Interviewer: The target is bacterial ferrous iron transport protein A: MLRPLSDLKSGERGIVRELQGGRRLAARLAGLGLTPGALVGVVHNYGRGPLTVAVLHTRVALGLGQAARVLVETTEAER

The starting antibody Fv, numbered sequentially along each chain, is: VH: EVQLVQSGAEVKKPGESLRISCKGSGYNFAYSAIEWVRQMPGKGLEWMGDIDVYDSEITYSPSFQGHVTISADKSISTAYLQWSSLKASDTAMYYCARPTLSIGYGLAYWGQGTLVTVSS VL: DIVMTQTPLSLPVTPGEPASISCKSSQSFPNDYYEKYSLTWYLQKPGQSPQLLIYWISNRASGVPDRFSGSGSGTDFTLKISRVEAEDVGVYYCQNSSPNSLTFGQGTKLEIK

Folding the sequences together gives this model.
Amino acid sequence: MLRPLSDLKSGERGIVRELQGGRRLAARLAGLGLTPGALVGVVHNYGRGPLTVAVLHTRVALGLGQAARVLVETTEAER
Amino acid sequence: EVQLVQSGAEVKKPGESLRISCKGSGYNFAYSAIEWVRQMPGKGLEWMGDIDVYDSEITYSPSFQGHVTISADKSISTAYLQWSSLKASDTAMYYCARPTLSIGYGLAYWGQGTLVTVSS
Amino acid sequence: DIVMTQTPLSLPVTPGEPASISCKSSQSFPNDYYEKYSLTWYLQKPGQSPQLLIYWISNRASGVPDRFSGSGSGTDFTLKISRVEAEDVGVYYCQNSSPNSLTFGQGTKLEIK
């Protein structure tokens, strides 16, 4: 049900449900809009290196380790 | 089932070194964090510091900075708390705990505690 | 540093009666989920590790009876037990968290009189 954000392909979207890790990671990600309930879309994921994601009205780069610790619920939208 | 199992009780003398451990199971330890909490005899809970296991980012309470060392070995799902030179005032129960974001970083999972006694 | 001040420090209660524990912080808690502090309550029963009761001010942890409730805002927070039972004996701690620290209150020892 929940998938790591790093496992989503380009064009896939999900709703943030959980962050693994500590409070400092959570604070950094919250500053980017990655909070529980937020809709996040993967813009670029080439399988290695940072992901580019869309959150709110902005694009942000996430390290692979950061994205791997963001757990999302994927929507029923086609992807 | 999420579990944190700590190493056994220790009896030490002032000046000796010590490393105690906290082994996590039932979850992805390598992607998680461990908090350390001290409870002196008859006293309340005191946060000592934490480690984000994935990147080894460590934060110490100012009261414990320079006095203890926090570390982890993700290959064996174990976090450590270490003293290079124990004092009698280090006599306390030491807990490890796991924060979980979905519960507001509440500490839902605690180890059983490690009693450290430091006396001459 | 945030200081969390609990009152009372000792709370003798007759079984079946309500109990209330106050926790005051030295700084306000904003509503922002990740950039700000959160308030958590724990119970440490005699001889046991602490156990989570309430997180994010008012949410009961899994398995916590509904006689426990939390409330508050700003700097003032309260834990209430609507009807105290013998199994509720122990020390109650409030706790704030921030990205760089955790701070516990001094504890409130609840005893059956």

All structures and binding outcomes here are computed predictions, not measurements.

What does heavy Y31S/E57M do?

Designer: Predicted binding is weaker. Heavy Y31 rests against target Q20, A68 and R69, whereas the small serine reaches only Q20 of these, keeping the backbone hydrogen bond to G21. Methionine still touches target R24 but cannot form glutamate's salt bridges to R24 and R28. Either loss could matter, and the starting design remains the current lead.

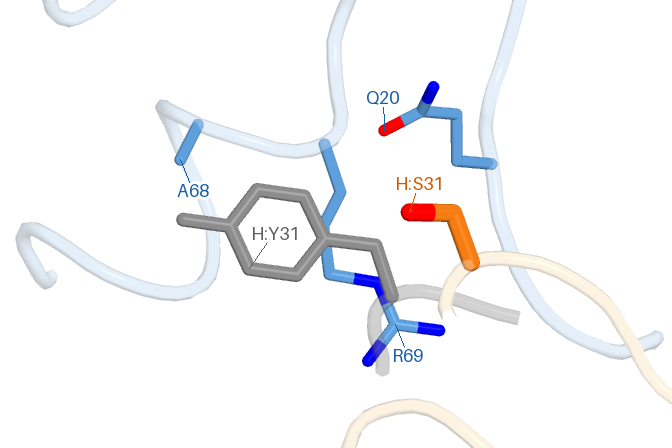
Heavy Y31S is shown with the old side chain gray, the new one orange, and target Q20, A68 and R69 blue. Only one of the repeated predictions is pictured each time, with dashes for its possible hydrogen bonds; the text goes by what most predictions agree on, which may be fewer bonds.

Interviewer: What about heavy D50K/T59W with light S98Q?

Designer: This mutant is far less likely to bind, by the model, and has no reliable placement on the target. Heavy D50 pairs with target R23 and R24, so lysine plausibly turns attraction into repulsion. The other replacements may contribute, since heavy T59 and light S98 hydrogen-bond to those same arginines.

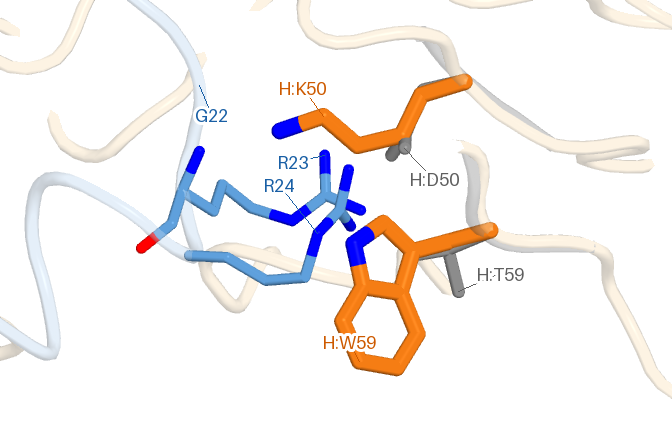
Heavy D50K/T59W is overlaid on the earlier pose beside target G22, R23 and R24.

Interviewer: And heavy A33L/D50E with light Y34F/S101T?

Designer: It is a much poorer predicted binder, with a position too uncertain to read contacts from. Glutamate keeps the charge of heavy D50, but its extra length may misalign the salt bridges. Leucine may crowd target G21 and G22, which heavy A33 only grazes. Neither explanation is tested separately.

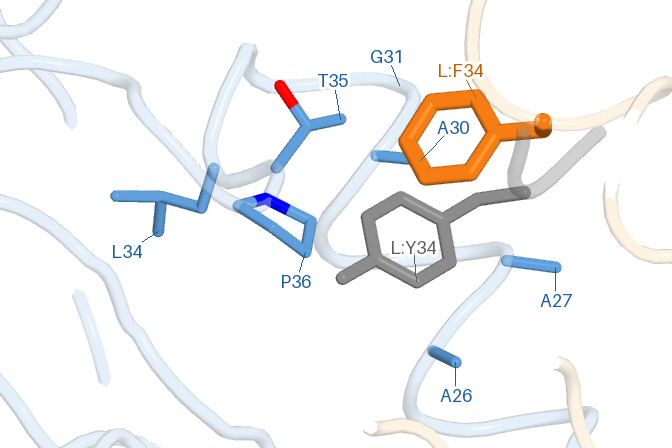
Light Y34F is superimposed on the earlier pose near target A30, T35 and P36.

Interviewer: How does heavy D52S/D55G with light Y34W/P99A fare?

Designer: Predicted binding is far weaker, and no dependable arrangement emerges. Two acids disappear, including heavy D52, which pairs with target R69. The light replacements also alter residues lying against target A30, T35, R24 and A27. Losing negative charge beside so many arginines is one plausible cause.

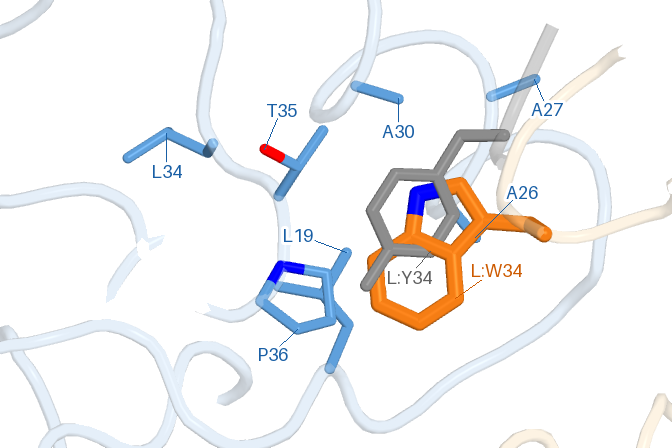
Light Y34W appears with target A26, A27, A30 and T35.

Interviewer: What happens with heavy S32H and light Y34F/S97A?

Designer: The mutant is predicted to bind better and becomes the current lead. Heavy S32 only brushes target G21, while the larger histidine settles against Q20. Light F34 loses tyrosine's steady contacts with target A30 and T35, and light A97 stays marginal to R23. Histidine offers the most visible explanation, though it arrives with two other changes.

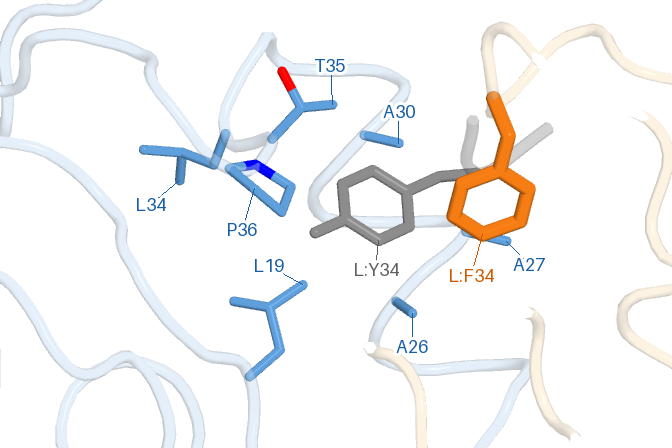
Light Y34F is drawn with target A30, L34, T35 and P36.

Interviewer: From there, what about heavy D52G with light S98G/N100D?

Designer: The modelled interaction gets much weaker, leaving no trustworthy view of the complex. Glycine cannot make the salt bridge from heavy D52 to target R69, and both glycines may loosen their loops. This is another large setback involving heavy D52, although the light replacements beside target R23 and R24 could share the blame.

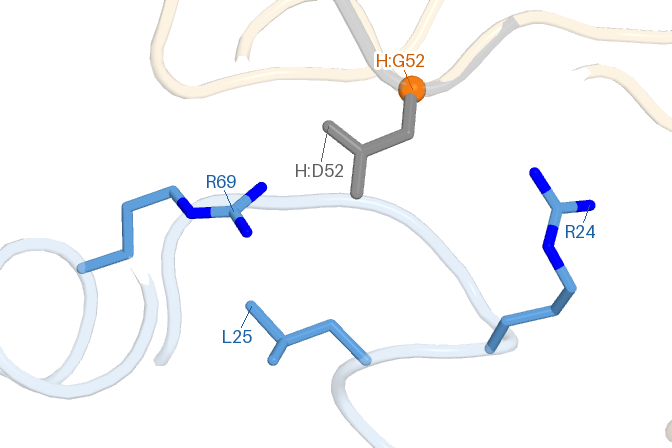
Heavy D52G is laid over the earlier pose with target R24, L25 and R69.

Interviewer: And heavy L101W/I103M with light S101T/L102I?

Designer: Predicted binding is stronger, and all four replacements carry forward. In CDR-H3, heavy L101 touches target L19 and A26, whereas tryptophan spreads across the V16 to L19 strand and reaches T35 and P36. Neighbouring heavy S102 gains hydrogen bonds to target E18. Heavy M103 makes no lasting contact and the light replacements meet target R23 much as before, so the broad ring is the likeliest contributor.

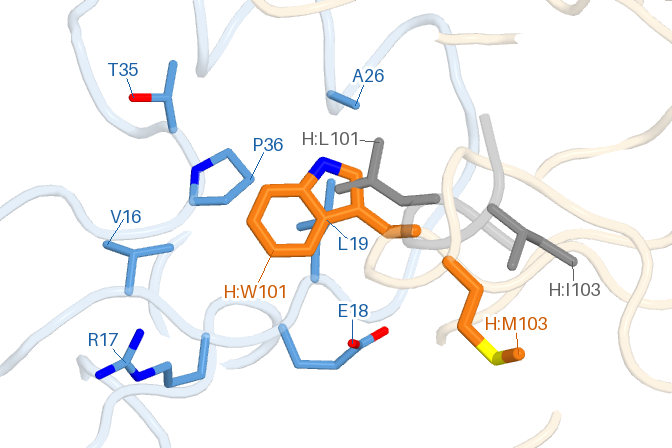
Heavy L101W/I103M is shown with target V16 to L19, T35 and P36.

Interviewer: What does heavy H32S with light E35G do?

Designer: It gives a poorer predicted binder. Serine gives up histidine's contact with target Q20, while light position 35 has no steady contact either way. Backbone hydrogen bonds to target R69 and E18 also go, despite new contacts from light Y33. That fits a useful role for heavy H32, which stays.

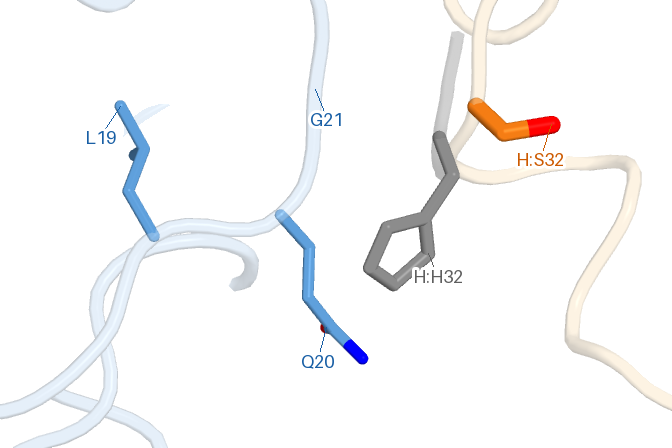
Heavy H32S appears beside target L19, Q20 and G21.

Interviewer: How about light S98P/P99Y?

Designer: This mutant is predicted to bind worse. In CDR-L3, position 98 loses its backbone hydrogen bond to target R23, although the new tyrosine makes one and adds contact with R24. Elsewhere, heavy Y54 leaves target G65 and light F34 leaves R23. Moving the rigid proline may reshape the loop unfavourably.

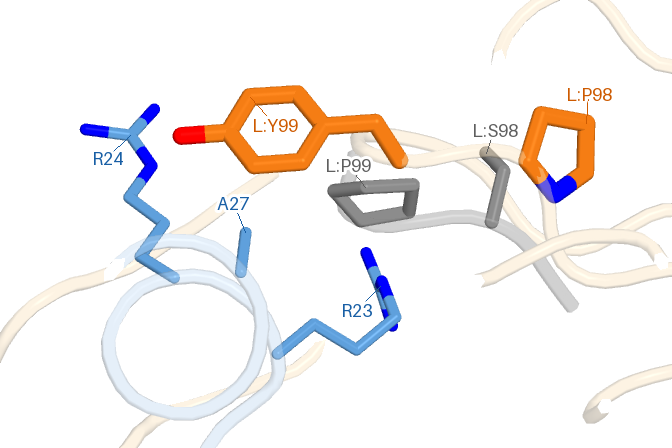
Light S98P/P99Y is drawn with target R23, R24 and A27.

Interviewer: What comes of heavy N28W/Y31F/T59Q with light N100E?

Designer: The modelled interaction gets weaker. Heavy F31 preserves tyrosine's packing but loses the backbone bond to target G21, and heavy W28 remains peripheral. Heavy Q59 gains a hydrogen bond to target R24 as light position 100 loses one. Light F34 also comes away from target R23, A26 and A27, so the cost may be spread around.

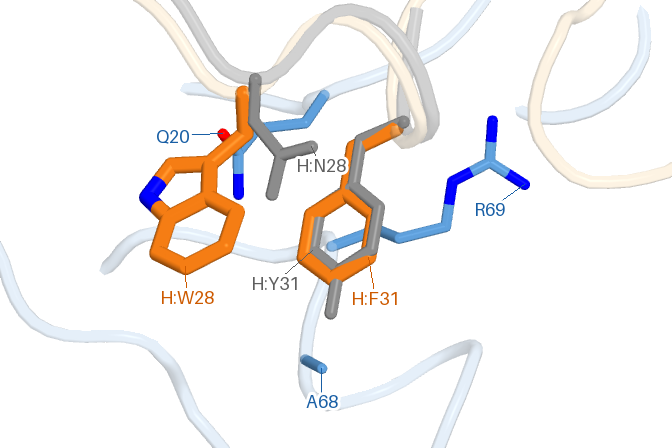
Heavy N28W/Y31F is shown near target Q20, A68 and R69.

Interviewer: And heavy Y54N/S102Y with light F34Y/P99V?

Designer: It is predicted to bind far worse. Heavy Y102 loses serine's hydrogen bonds to target E18, heavy N54 no longer reaches G65, and light Y34 keeps only A27. Light V99 adds backbone bonds to target R23 and R24, and salt bridges form to R28, but these apparently cannot compensate.

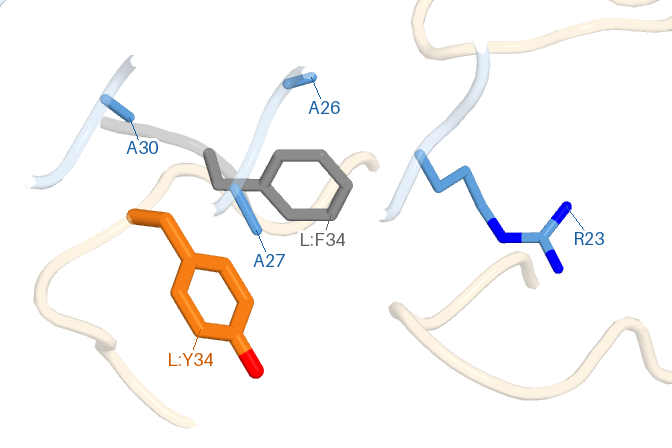
Light F34Y appears with target R23, A26, A27 and A30.

Interviewer: What about heavy Y31I/A33V/E35T/D50Q?

Designer: By the model, it is much less likely to bind, and its placement is unresolved. Heavy E35 and D50 both form salt bridges with target R23 in the current lead, and both become neutral. That probably removes an anchor, though losing the heavy Y31 ring or enlarging heavy A33 could also hurt.

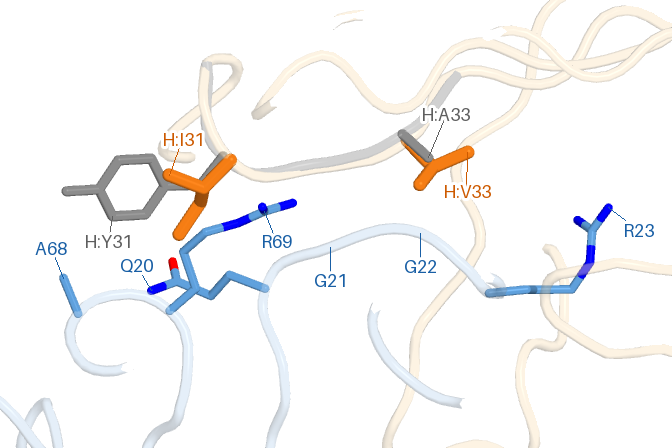
Heavy Y31I/A33V is overlaid on the earlier pose near target Q20 to R23, A68 and R69.

Interviewer: How does heavy T59P with light F34V/I102R fare?

Designer: Predicted binding is essentially unchanged, so the current lead stays. Light R102 puts positive charge near target R23, where isoleucine simply nestles, and light V34 retains only A27. Heavy P59 moves against target R24. Heavy D52 loses its salt bridge, but new ones from heavy D55 to target R28 and R69, and from heavy E57 to R28, may offset the costs.

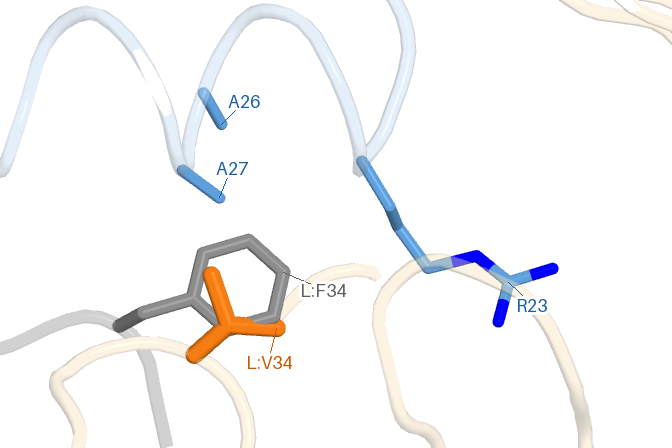
Light F34V is drawn beside target R23, A26 and A27.

Interviewer: What happens with heavy Y54T/T59N/W101Y and light F34Y?

Designer: The result is a poorer predicted binder. Heavy Y101 gains target A26 and a hydrogen bond to the L34 backbone, but loses tryptophan's reach to V16 and T35. Heavy T54 loses target G65, heavy Y31 separates from A68 and R69, and light Y34 shifts from the helix to T35. Reduced aromatic coverage may explain it.

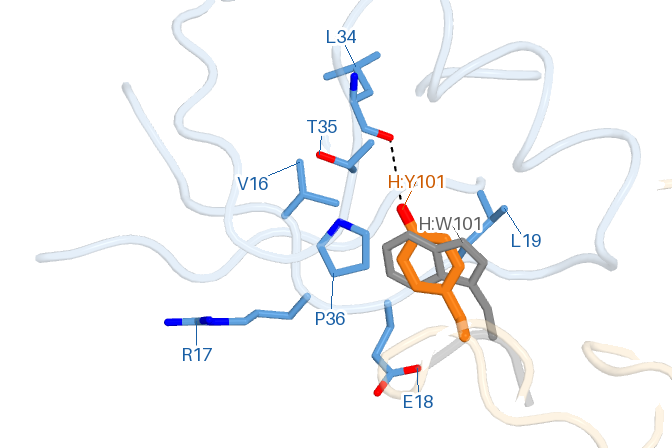
Heavy W101Y is shown with target V16 to L19 and L34 to P36.

Interviewer: And heavy P99G with light E35G?

Designer: The modelled interaction gets stronger, making this the current lead. Neither position steadily touches the target before or after, so the effect seems indirect. Heavy Y105 gains hydrogen bonds to the backbones of target G21 and G22, while a few contacts elsewhere lapse. Replacing proline with flexible glycine may let CDR-H3 settle differently. Light E35G also appears in an earlier, poorer predicted binder, which points toward heavy P99G without proving it.

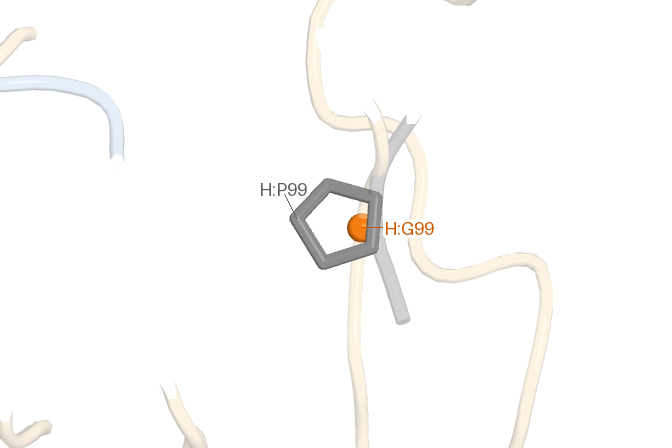
Heavy P99G is shown with no target residue close enough to draw.

Interviewer: What does light F34W/S98H do?

Designer: Predicted binding is weaker. Light F34 now leans on target P36, whereas tryptophan only skims A26, A27 and A30, and neighbouring light Y33 loses A26. Light H98 keeps the backbone bond to target R23, so a poor fit of the larger ring at position 34 seems the likelier cause.

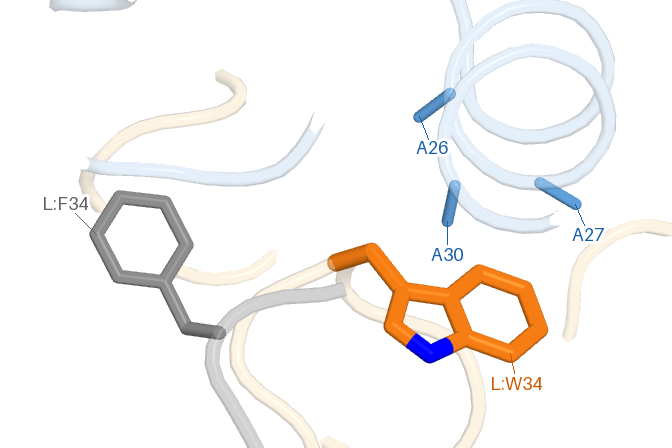
Light F34W appears near target A26, A27 and A30, with the old binder laid onto the new pose.

Interviewer: How about heavy T59V with light S98G/P99L?

Designer: It is predicted to bind about equally well, and is not kept. Heavy V59 trades a hydrogen bond to target R24 for packing. Light G98 retains the bond to target R23, which needs no binder side chain. Light L99 exchanges contact with target A27 for R24 and adds backbone bonds to R23 and R24. The trades appear to balance.

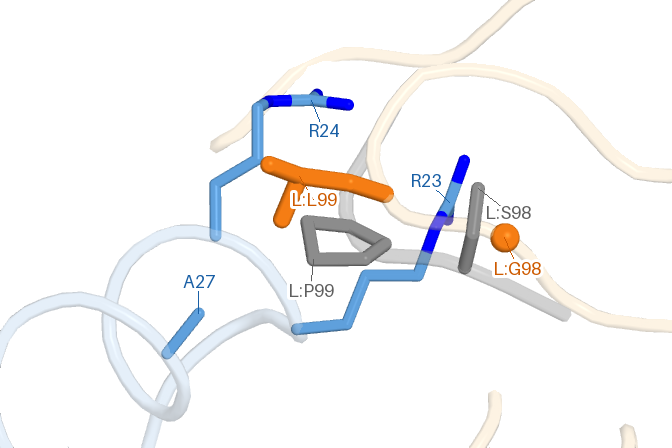
Light S98G/P99L is drawn with target R23, R24 and A27.

Interviewer: And heavy W101F/Y105R?

Designer: This mutant is a far poorer predicted binder. The smaller phenylalanine keeps target L19 but abandons V16, R17, E18 and P36 for G21, G22 and A26. Arginine loses tyrosine's hydrogen bonds to the two target glycines and brings like charge beside R23. Both replacements plausibly hurt.

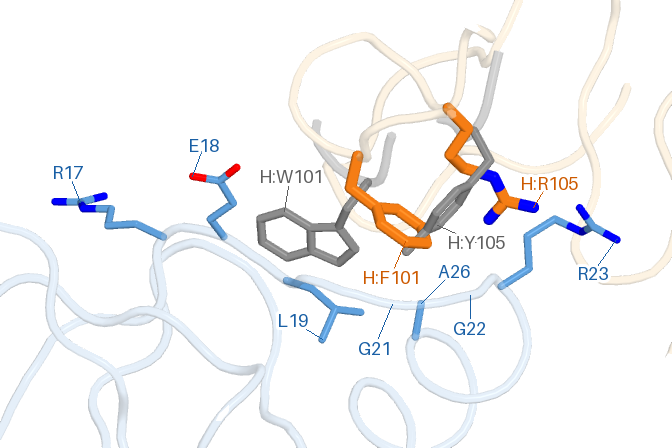
Heavy W101F/Y105R is shown with target R17 to L19, G21 to R23 and A26.

Interviewer: Which design comes out best overall?

Designer: The one carrying heavy S32H/P99G/L101W/I103M and light Y34F/E35G/S97A/S101T/L102I. It is predicted to bind far better than the start, with moderate confidence in the modelled interface. Its sequence is: VH: EVQLVQSGAEVKKPGESLRISCKGSGYNFAYHAIEWVRQMPGKGLEWMGDIDVYDSEITYSPSFQGHVTISADKSISTAYLQWSSLKASDTAMYYCARGTWSMGYGLAYWGQGTLVTVSS VL: DIVMTQTPLSLPVTPGEPASISCKSSQSFPNDYFGKYSLTWYLQKPGQSPQLLIYWISNRASGVPDRFSGSGSGTDFTLKISRVEAEDVGVYYCQNASPNTITFGQGTKLEIK

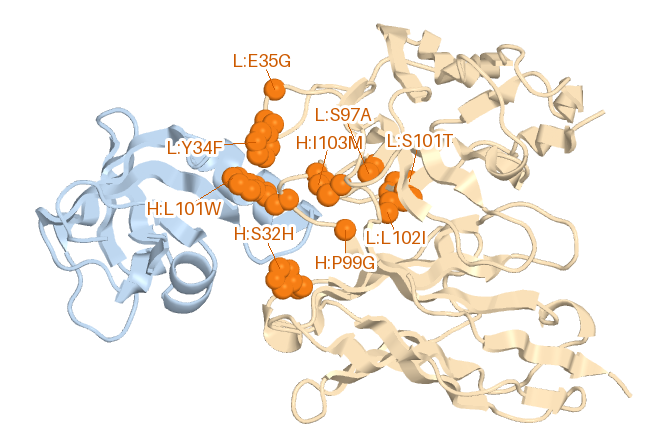
The final complex shows the target in pale blue and the binder in pale orange, with side chains that differ from the start as orange spheres.

Interviewer: What does this target want from a binder?

Designer: The predictions favor acids facing its arginines: heavy E35 and D50 at target R23, heavy D50 and E57 at R24, heavy E57 at R28, and heavy D52 at R69. Around these they favor rings: heavy W101 across the target's V16 to L19 strand, heavy Y105 bonding to the backbone of G21 and G22, and heavy Y31, H32 and Y54 around Q20 and R69. Small residues seem to suit CDR-H3 beside the tryptophan, namely heavy G99 and S102.

On the light chain, the best predicted binder has phenylalanine at 34 and isoleucine at 102. Light 98 and 99, like heavy 59, tolerate some combinations of replacements. The predictions argue against removing the central acids, shrinking the heavy-chain rings, or placing positive charge at heavy 50 or 105, although arginine at light 102 is tolerated in one mutant. Because every mutant combines replacements, these preferences are inferences from the overall pattern.